Sequence changes in a minibinder against methylated-DNA--protein-cysteine methyltransferase

The target was methylated-DNA--protein-cysteine methyltransferase, possibly as one domain of the full protein, and the binder was a minibinder of 86 residues.

Target sequence: MIGRTTVYYTTFMSPLCGITLVGNKAGLIHLHLQTGEGKKEFSIAGHWVRDDKFFIEAASQINDFCAGSRTFFKLKLNPQGTEFQKRVWEALRTIPYGETRSYKQVAEKIGNKNAGRAVGMANSKNPIPLIIPCHRVVGANGALTGFAHGLTIKQKLIELERGVMAAE

Starting binder sequence: MLSEEEKKLIEEVKEFVKSKGLKVSITPGNFLNINLIFVKISKMDKELAKELEKFVKERGFEIKWGDHPEKEGKLPNVVYIRKIKQ

Structure prediction before any mutation:
């Protein structure tokens, strides 16, 4: 079997954490955040080809974003998922930098105000965090207070976008 | 891995920014085997930007500003510094 579509990857260190990017000519497929939290399994497939130069523009934009100097991405995306997931992820991309929305608000945006739980599940399956801004969706019932007891990448990203200077 | 020169620059930039009464946070990163030094300053203005650019250039480094300056006259409060290539 000879495949014509090569899948590339790279790994680098951003200001927030280590990052692995995966993509092909159609766009980015996956962005993995190498954090010390969460139990998202990720492994590099044996047939993927490391090509740092393929990702120069993406890495540059991600580094600028993580540093707080970029608010908007201009990158081709190729996320894999169901049509419902893709509608959710597209709706997430309309949430402005520095703002948040509830799961219910996203469900209303996609035309199904009763789909809040399904939106939450689609949000958690986002293959390209940062660029598809799943961190901008939060719970309505003060879930932030329940999640405020440790450093999470989502809280760091919300604080970054709101201009909060990190305490040292 | 940061070089000794880069580690020295980080400490000098911290002292420079703190001497202006400002807060600074510096985070190293990399891409394409090039070390990047990300600097977040509590407040950036045109005069500080010019002074900082001169400060790092005198030490063999350059500043790269974010590529999303949305408003004329306002500078991002995060920049990155890298060694000037020979």
């Amino acid at each position: 079997m000879i495949g014509r579509t090569t899948v590339y990857y790279t790994t680098f260190m951003s200001p927030l954490c280590g990052i692995t990017l995966v993509g092909n000519k159609a766009g980015l497929i996956h962005l993995h955040l190498q954090t010390g939290e969460g139990k998202k399994e990720f492994s590099i497939a044996g047939h993927w080809v490391r090509d740092d130069k393929f990702f120069i523009e993406a890495a540059s934009q991600i580094n600028d974003f993580c540093a707080g100097s970029r608010t908007f991405f201009k990158l081709k995306l190729n996320p894999q998922g169901t049509e419902f997931q893709k509608r959710v992820w597209e709706a997430l991309r309309t949430i402005p930098y520095g703002e948040t929305r509830s799961y219910k608000q996203v469900a209303e945006k996609i035309g199904n105000k009763n789909a809040g739980r399904a939106v939450g599940m689609a949000n958690s399956k986002n293959p390209i965090p940062l660029i598809i801004p799943c961190h901008r969706v939060v719970g309505a019932n003060g879930a932030l207070t329940g999640f405020a007891h440790g450093l999470t990448i989502k809280q760091k990203l919300i604080e970054l976008e709101r201009g909060v200077m990190a305490a040292e | 891995m940061l070089s000794e020169e880069e580690k020295k620059l980080i400490e000098e930039v911290k002292e420079f920014v703190k001497s202006k009464g400002l807060k600074v946070s510096i985070t190293p990163g990399n891409f394409l085997n090039i070390n990047l030094i990300f600097v977040k300053i509590s407040k950036m203005d045109k005069e500080l930007a010019k002074e900082l650019e001169k400060f790092v250039k005198e030490r063999g480094f350059e500043i790269k500003w974010g590529d999303h300056p949305e408003k004329e006259g306002k500078l991002p409060n995060v920049v990155y510094i890298r060694k000037i290539k020979q």

Every structure and every binding outcome described here was computed, not measured, so whether any of these designs really binds is unknown.

The first design made the change F38Y in the starting binder. F38 lay on the binder's second strand, but the starting complex could not be modelled with confidence, so its contacts were unknown. The predicted effect of F38Y on binding was detrimental, and F38 was kept. Y38 had no reliable placement either, so the contacts offered no explanation.

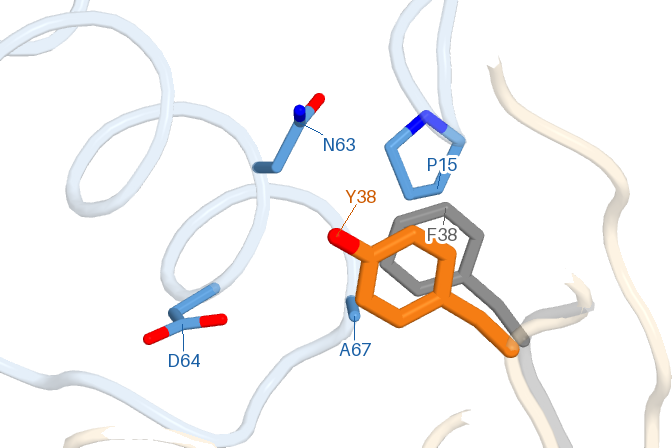
Close-up of F38Y, with the old side chain in gray, the new one in orange and the target's P15, N63, D64 and A67 in blue. Dashes in these pictures mark polar contacts in a single prediction; only those that persist from model to model count as bonds in the text.

The second design made the change P28V, again in the starting binder. P28 sat on the first strand, also without a trustworthy position against the target. P28V was predicted to render the binder stickier toward the target, and it became the incumbent. V28 made only slight contact with the target's S14 and P15. The gain may have owed more to the strand itself, since valine suits a strand better than proline does.

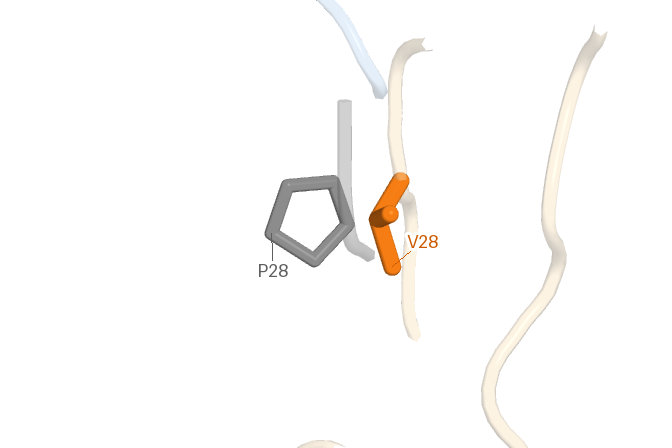
Close-up of P28V, with no target residue close enough to be drawn.

The third design returned to F38Y, now alongside V28. In this incumbent, F38 packed against the target's P15, N63 and A67. With F38Y, the incumbent was predicted to be outperformed as a binder of the target, and Y38 was carried forward. Y38 kept those three contacts, added one with D64, and formed hydrogen bonds to D64 and to its backbone. Elsewhere, the binder's F31 gained contact with the target's F55. The likely reason is that tyrosine kept the aromatic ring and added a polar hydroxyl beside a polar residue. The same change had ranked worse in the starting binder, so its value seemed to depend on its surroundings.

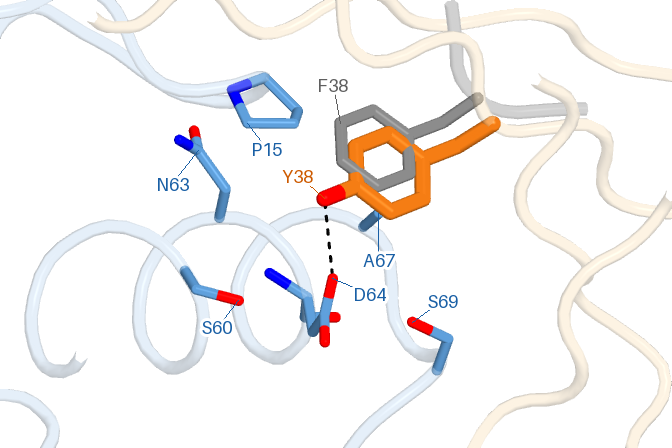
Close-up of F38Y beside the target's P15, S60, N63, D64, A67 and S69.

The next design made the change V24W. V24, on the first strand, made only light contact with the target's M165. The predicted effect of V24W on binding was detrimental, and V24 stayed. W24 still only grazed M165, while the neighboring K23 of the binder lost its own contact with that residue. The larger side chain apparently added bulk without adding contact.

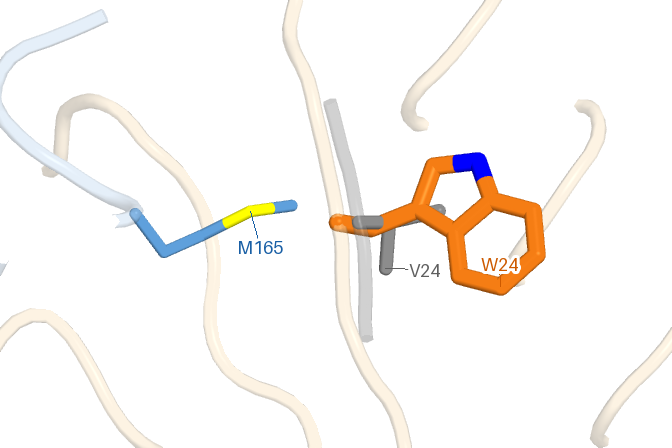
Close-up of V24W beside the target's M165.

The design after that made the change H68L. H68, in a binder loop, packed against the target's T71. The change was predicted to leave the binder no more or less sticky toward the target, and H68 was retained. L68 touched both S69 and T71, so the site seemed able to accept either side chain.

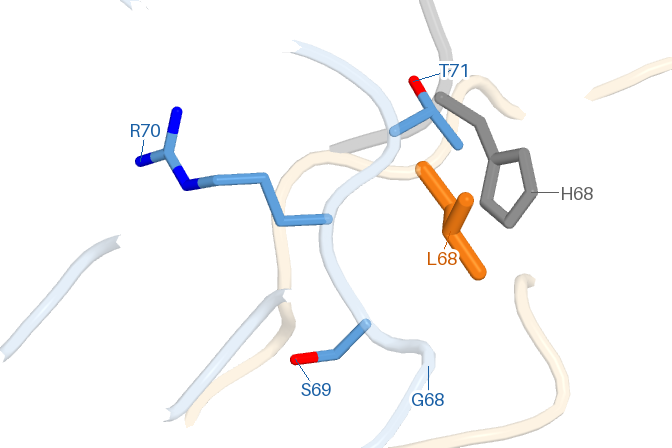
Close-up of H68L beside the target's G68, S69, R70 and T71.

Another design combined H68L + K74L + V78S. H68 packed against the target's T71, K74 had no lasting contact, and V78, on the fourth strand, packed against A67, G68 and S69. With all three changes, the incumbent was predicted to remain the better binder of the target, and none was adopted. L68 now met T71 only lightly, L74 gained nothing, S78 kept only S69, and the binder's P69 lost the target's F72. H68L alone had been neutral, which points to K74L, V78S or the combination. The small, polar serine may have filled its site poorly, but no design isolated it.

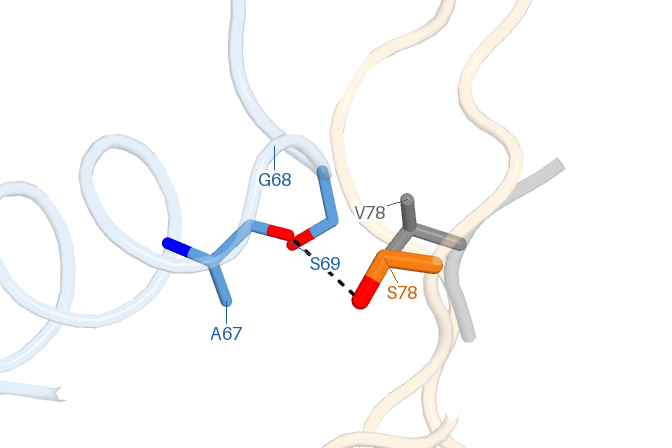
Close-up of V78S beside the target's A67, G68 and S69.

The next design paired F31N + Y38I. F31, on the first strand, packed against the target's F12, D52, F55, I56 and A59, while Y38 held P15, N63, D64 and A67 and its two hydrogen bonds at D64. The predicted effect of the pair on binding was strongly detrimental, and both aromatic residues were kept. Neither new residue could be placed with confidence. Both changes removed an aromatic ring, which may explain the loss, though the share of each is unknown.

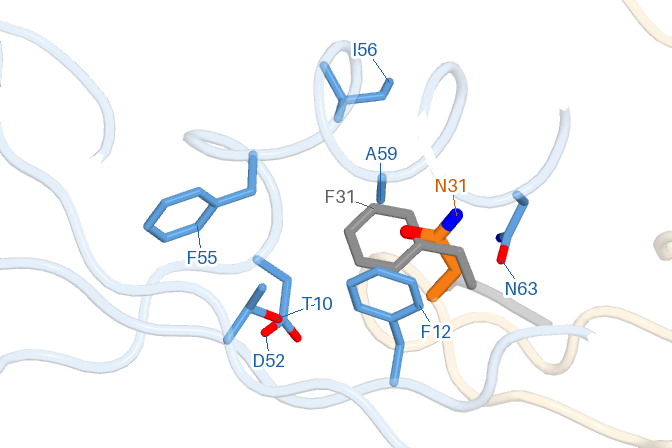
Close-up of F31N beside the target's T10, F12, D52, F55, I56, A59 and N63.

The following design made the change V78I. V78 packed against the target's A67, G68 and S69. The change was predicted to render the binder no more or less sticky toward the target, and V78 stayed in the incumbent. I78 kept G68 and S69 but not A67. Valine and isoleucine are both aliphatic and close in size, which probably accounts for the small difference.

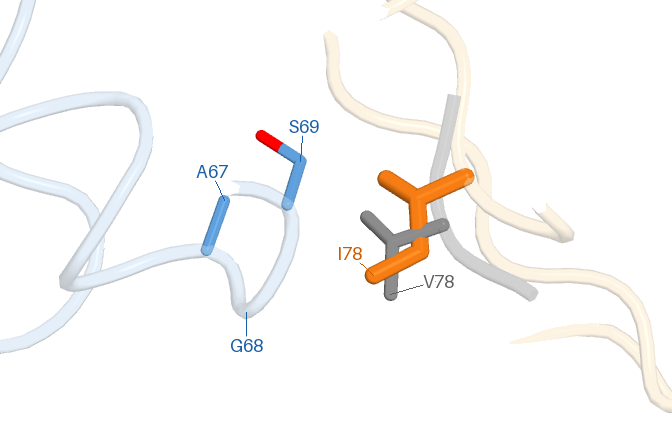
Close-up of V78I beside the target's A67, G68 and S69.

Y38N + K40N came next. Y38 had the contacts already described, and K40, also on the second strand, packed against the target's M165 and formed a side-chain hydrogen bond to the backbone of V164. With this pair, the incumbent was predicted to remain by far the better binder of the target, and neither change was kept. No reliable pose was found for N38 or N40. The pair removed both an aromatic ring and a positive charge, and their effects could not be separated.

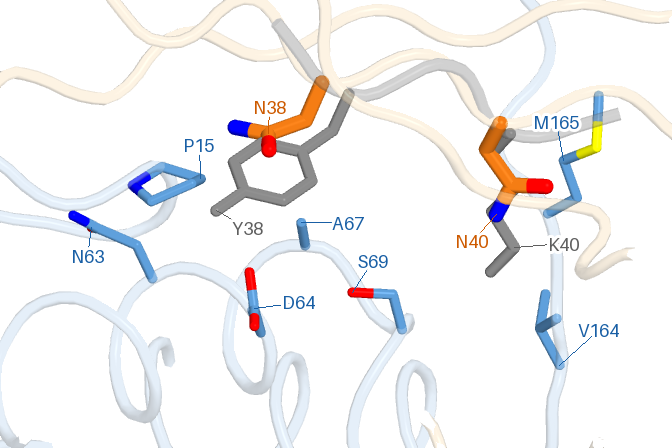
Close-up of Y38N and K40N beside the target's P15, N63, D64, A67, S69, V164 and M165.

The next design changed the second of those positions alone, with K40E. K40 began with the same contacts to V164 and M165. The predicted effect of K40E on binding was strongly detrimental, and K40 was kept. E40 had no dependable placement. The reversal from positive to negative charge is the likeliest reason.

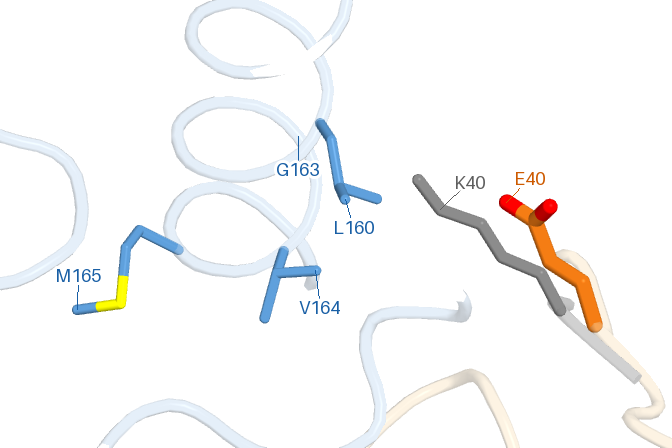
Close-up of K40E beside the target's L160, G163, V164 and M165.

Another design combined N30G + H68L + V78I. N30, on the first strand, formed a backbone-to-backbone hydrogen bond with the target's M13, H68 packed against T71, and V78 against A67, G68 and S69. Together the changes were predicted to render the binder stickier toward the target, and all three entered the incumbent. G30 kept the M13 bond and added one from its backbone to N63. L68 packed against S69, and I78 held all three of its predecessor's contacts. The binder's F31 gained T10, while L36 lost N63 and P69 lost F72. H68L and V78I had each been neutral alone, so N30G, which removed a side chain, or the combination may have brought the gain.

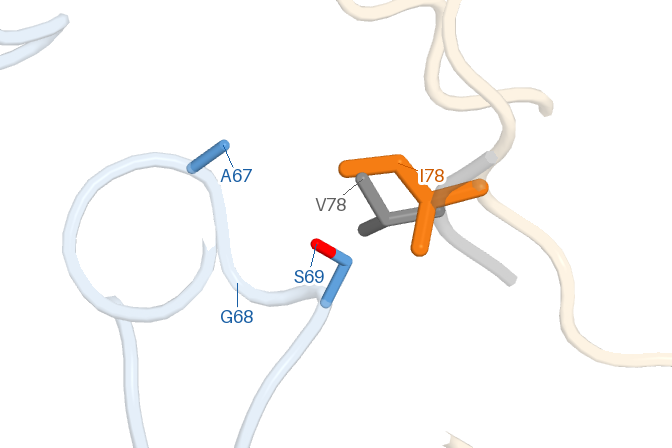
Close-up of V78I beside the target's A67, G68 and S69.

The next design made the change L32N. L32, in a binder loop, packed against the target's D52 and I56. With L32N, the incumbent was predicted to be matched as a binder of the target, and L32 was retained. N32 made only slight contact with D52. The lost packing had no visible cost, which the contacts do not explain.

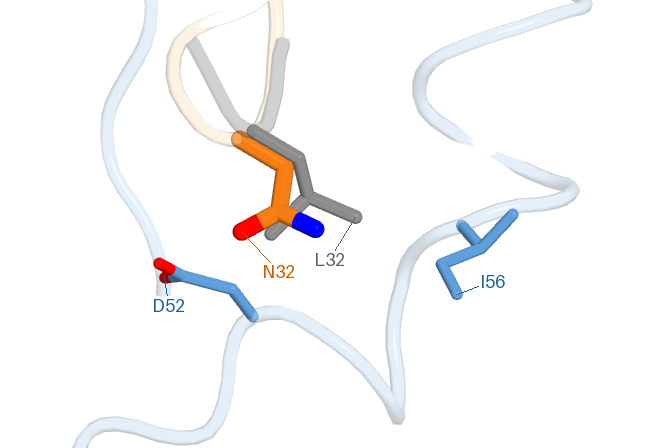
Close-up of L32N beside the target's D52 and I56.

F31N + I41T + L68E followed. F31 packed against the target's T10, F12, D52, F55, I56 and A59, I41 lightly touched M165, and L68 packed against S69. The predicted effect of the three changes on binding was strongly detrimental, and none was kept. N31 formed a side-chain hydrogen bond to the backbone of I56 but lost the earlier packing, while T41 and E68 had no steady contact. The binder's L32 gained K53 and L36 gained N63, but D67 lost a salt bridge with R70 and I78 lost A67. A polar side chain probably could not replace the phenylalanine ring, although the other two changes may have contributed.

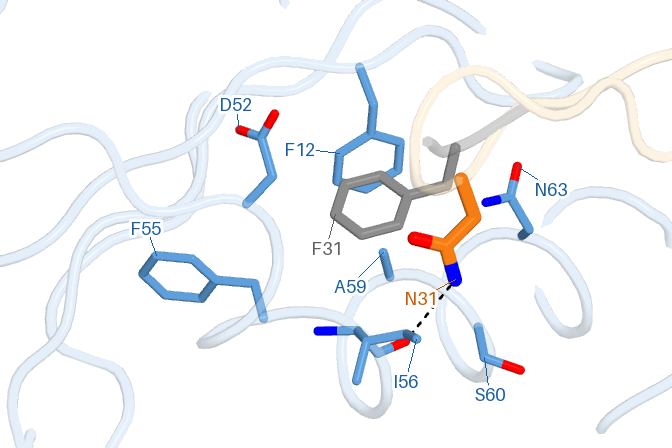
Close-up of F31N beside the target's F12, D52, F55, I56, A59, S60 and N63.

The next design paired L52F + Y80E. Neither L52, on the second helix, nor Y80, on the fourth strand, had a steady contact with the target. The pair was predicted to render the binder stickier toward the target, and both changes were carried forward. F52 still touched nothing steadily, and E80 lay near D64, a residue of like charge. Elsewhere, the binder's K64 formed a salt bridge with D64, L36 regained N63, and D67 exchanged its salt bridge with R70 for a side-chain hydrogen bond to the backbone of T71. K40 lost M165 and L68 lost S69. The new salt bridge may have helped, but the direct contacts of the changed residues do not explain the gain.

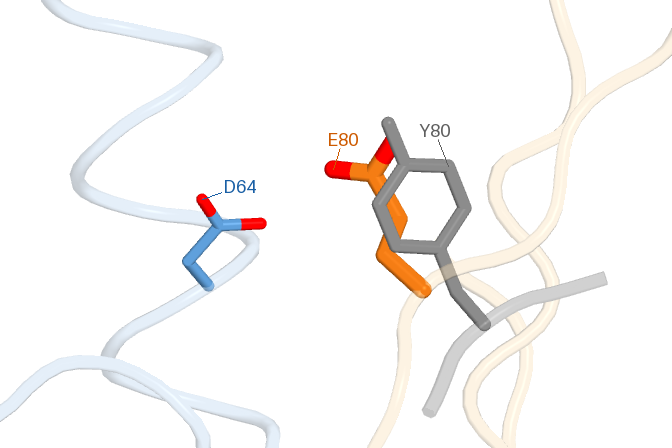
Close-up of Y80E beside the target's D64.

The next design combined G29N + Y38F + I78F. G29, on the first strand, lightly touched the target's M13, S14, P15 and N63, Y38 kept its packing and its hydrogen bonds at D64, and I78 packed against G68 and S69. With these changes, the incumbent was predicted to remain by far the better binder of the target, and all three were dropped. None of the new residues had a confident position. Y38F removed only a hydroxyl, whereas the other two changes added bulk; any of them could have caused the loss.

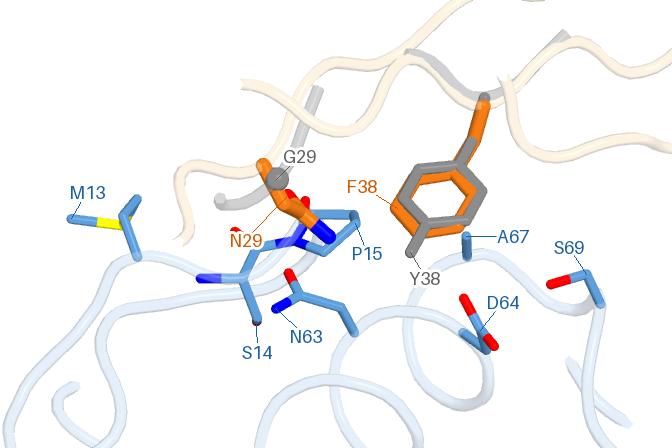
Close-up of Y38F and G29N, with the variant laid onto the earlier design's pose, beside the target's M13, S14, P15, N63, D64, A67 and S69.

The best design overall was therefore the one completed by L52F + Y80E, which also carried P28V, F38Y, N30G, H68L and V78I. It was predicted to bind far better than the starting binder, with a confidently modelled interface.

Final binder sequence: MLSEEEKKLIEEVKEFVKSKGLKVSITVGGFLNINLIYVKISKMDKELAKEFEKFVKERGFEIKWGDLPEKEGKLPNIVEIRKIKQ

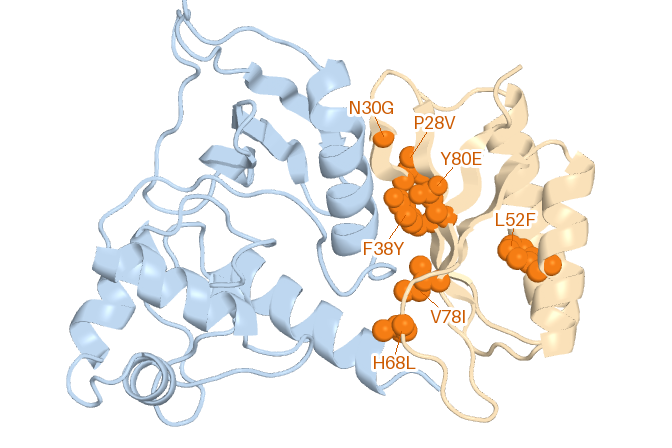
The whole final complex, with the target in pale blue, the binder in pale orange and the side chains that differ from the start as orange spheres.

Taken together, the predictions favor a binder that presents an aromatic residue at each of two positions. F31 fills a largely hydrophobic site around the target's F12, F55, I56 and A59, and asparagine there accompanied a large predicted loss twice, though never alone. Y38 joins an aromatic ring to hydrogen bonds at D64; its replacements by isoleucine, asparagine and phenylalanine all fared far worse, but always with other changes. At position 40, lysine is favored and glutamate is to be avoided, the clearest single-change warning.

Position 78 appears to want a mid-sized aliphatic side chain near G68 and S69, since valine and isoleucine were equivalent, while serine and phenylalanine appeared only in combinations that did worse. Glycine at position 30 is promising but was not isolated. Valine is preferred to proline at position 28 and to tryptophan at position 24. Positions 32 and 68 look more tolerant, although glutamate at 68 was part of a poor combination. Finally, K64 and D67 offer polar contacts to the target's D64 and to its S69–F72 loop, which seem worth preserving.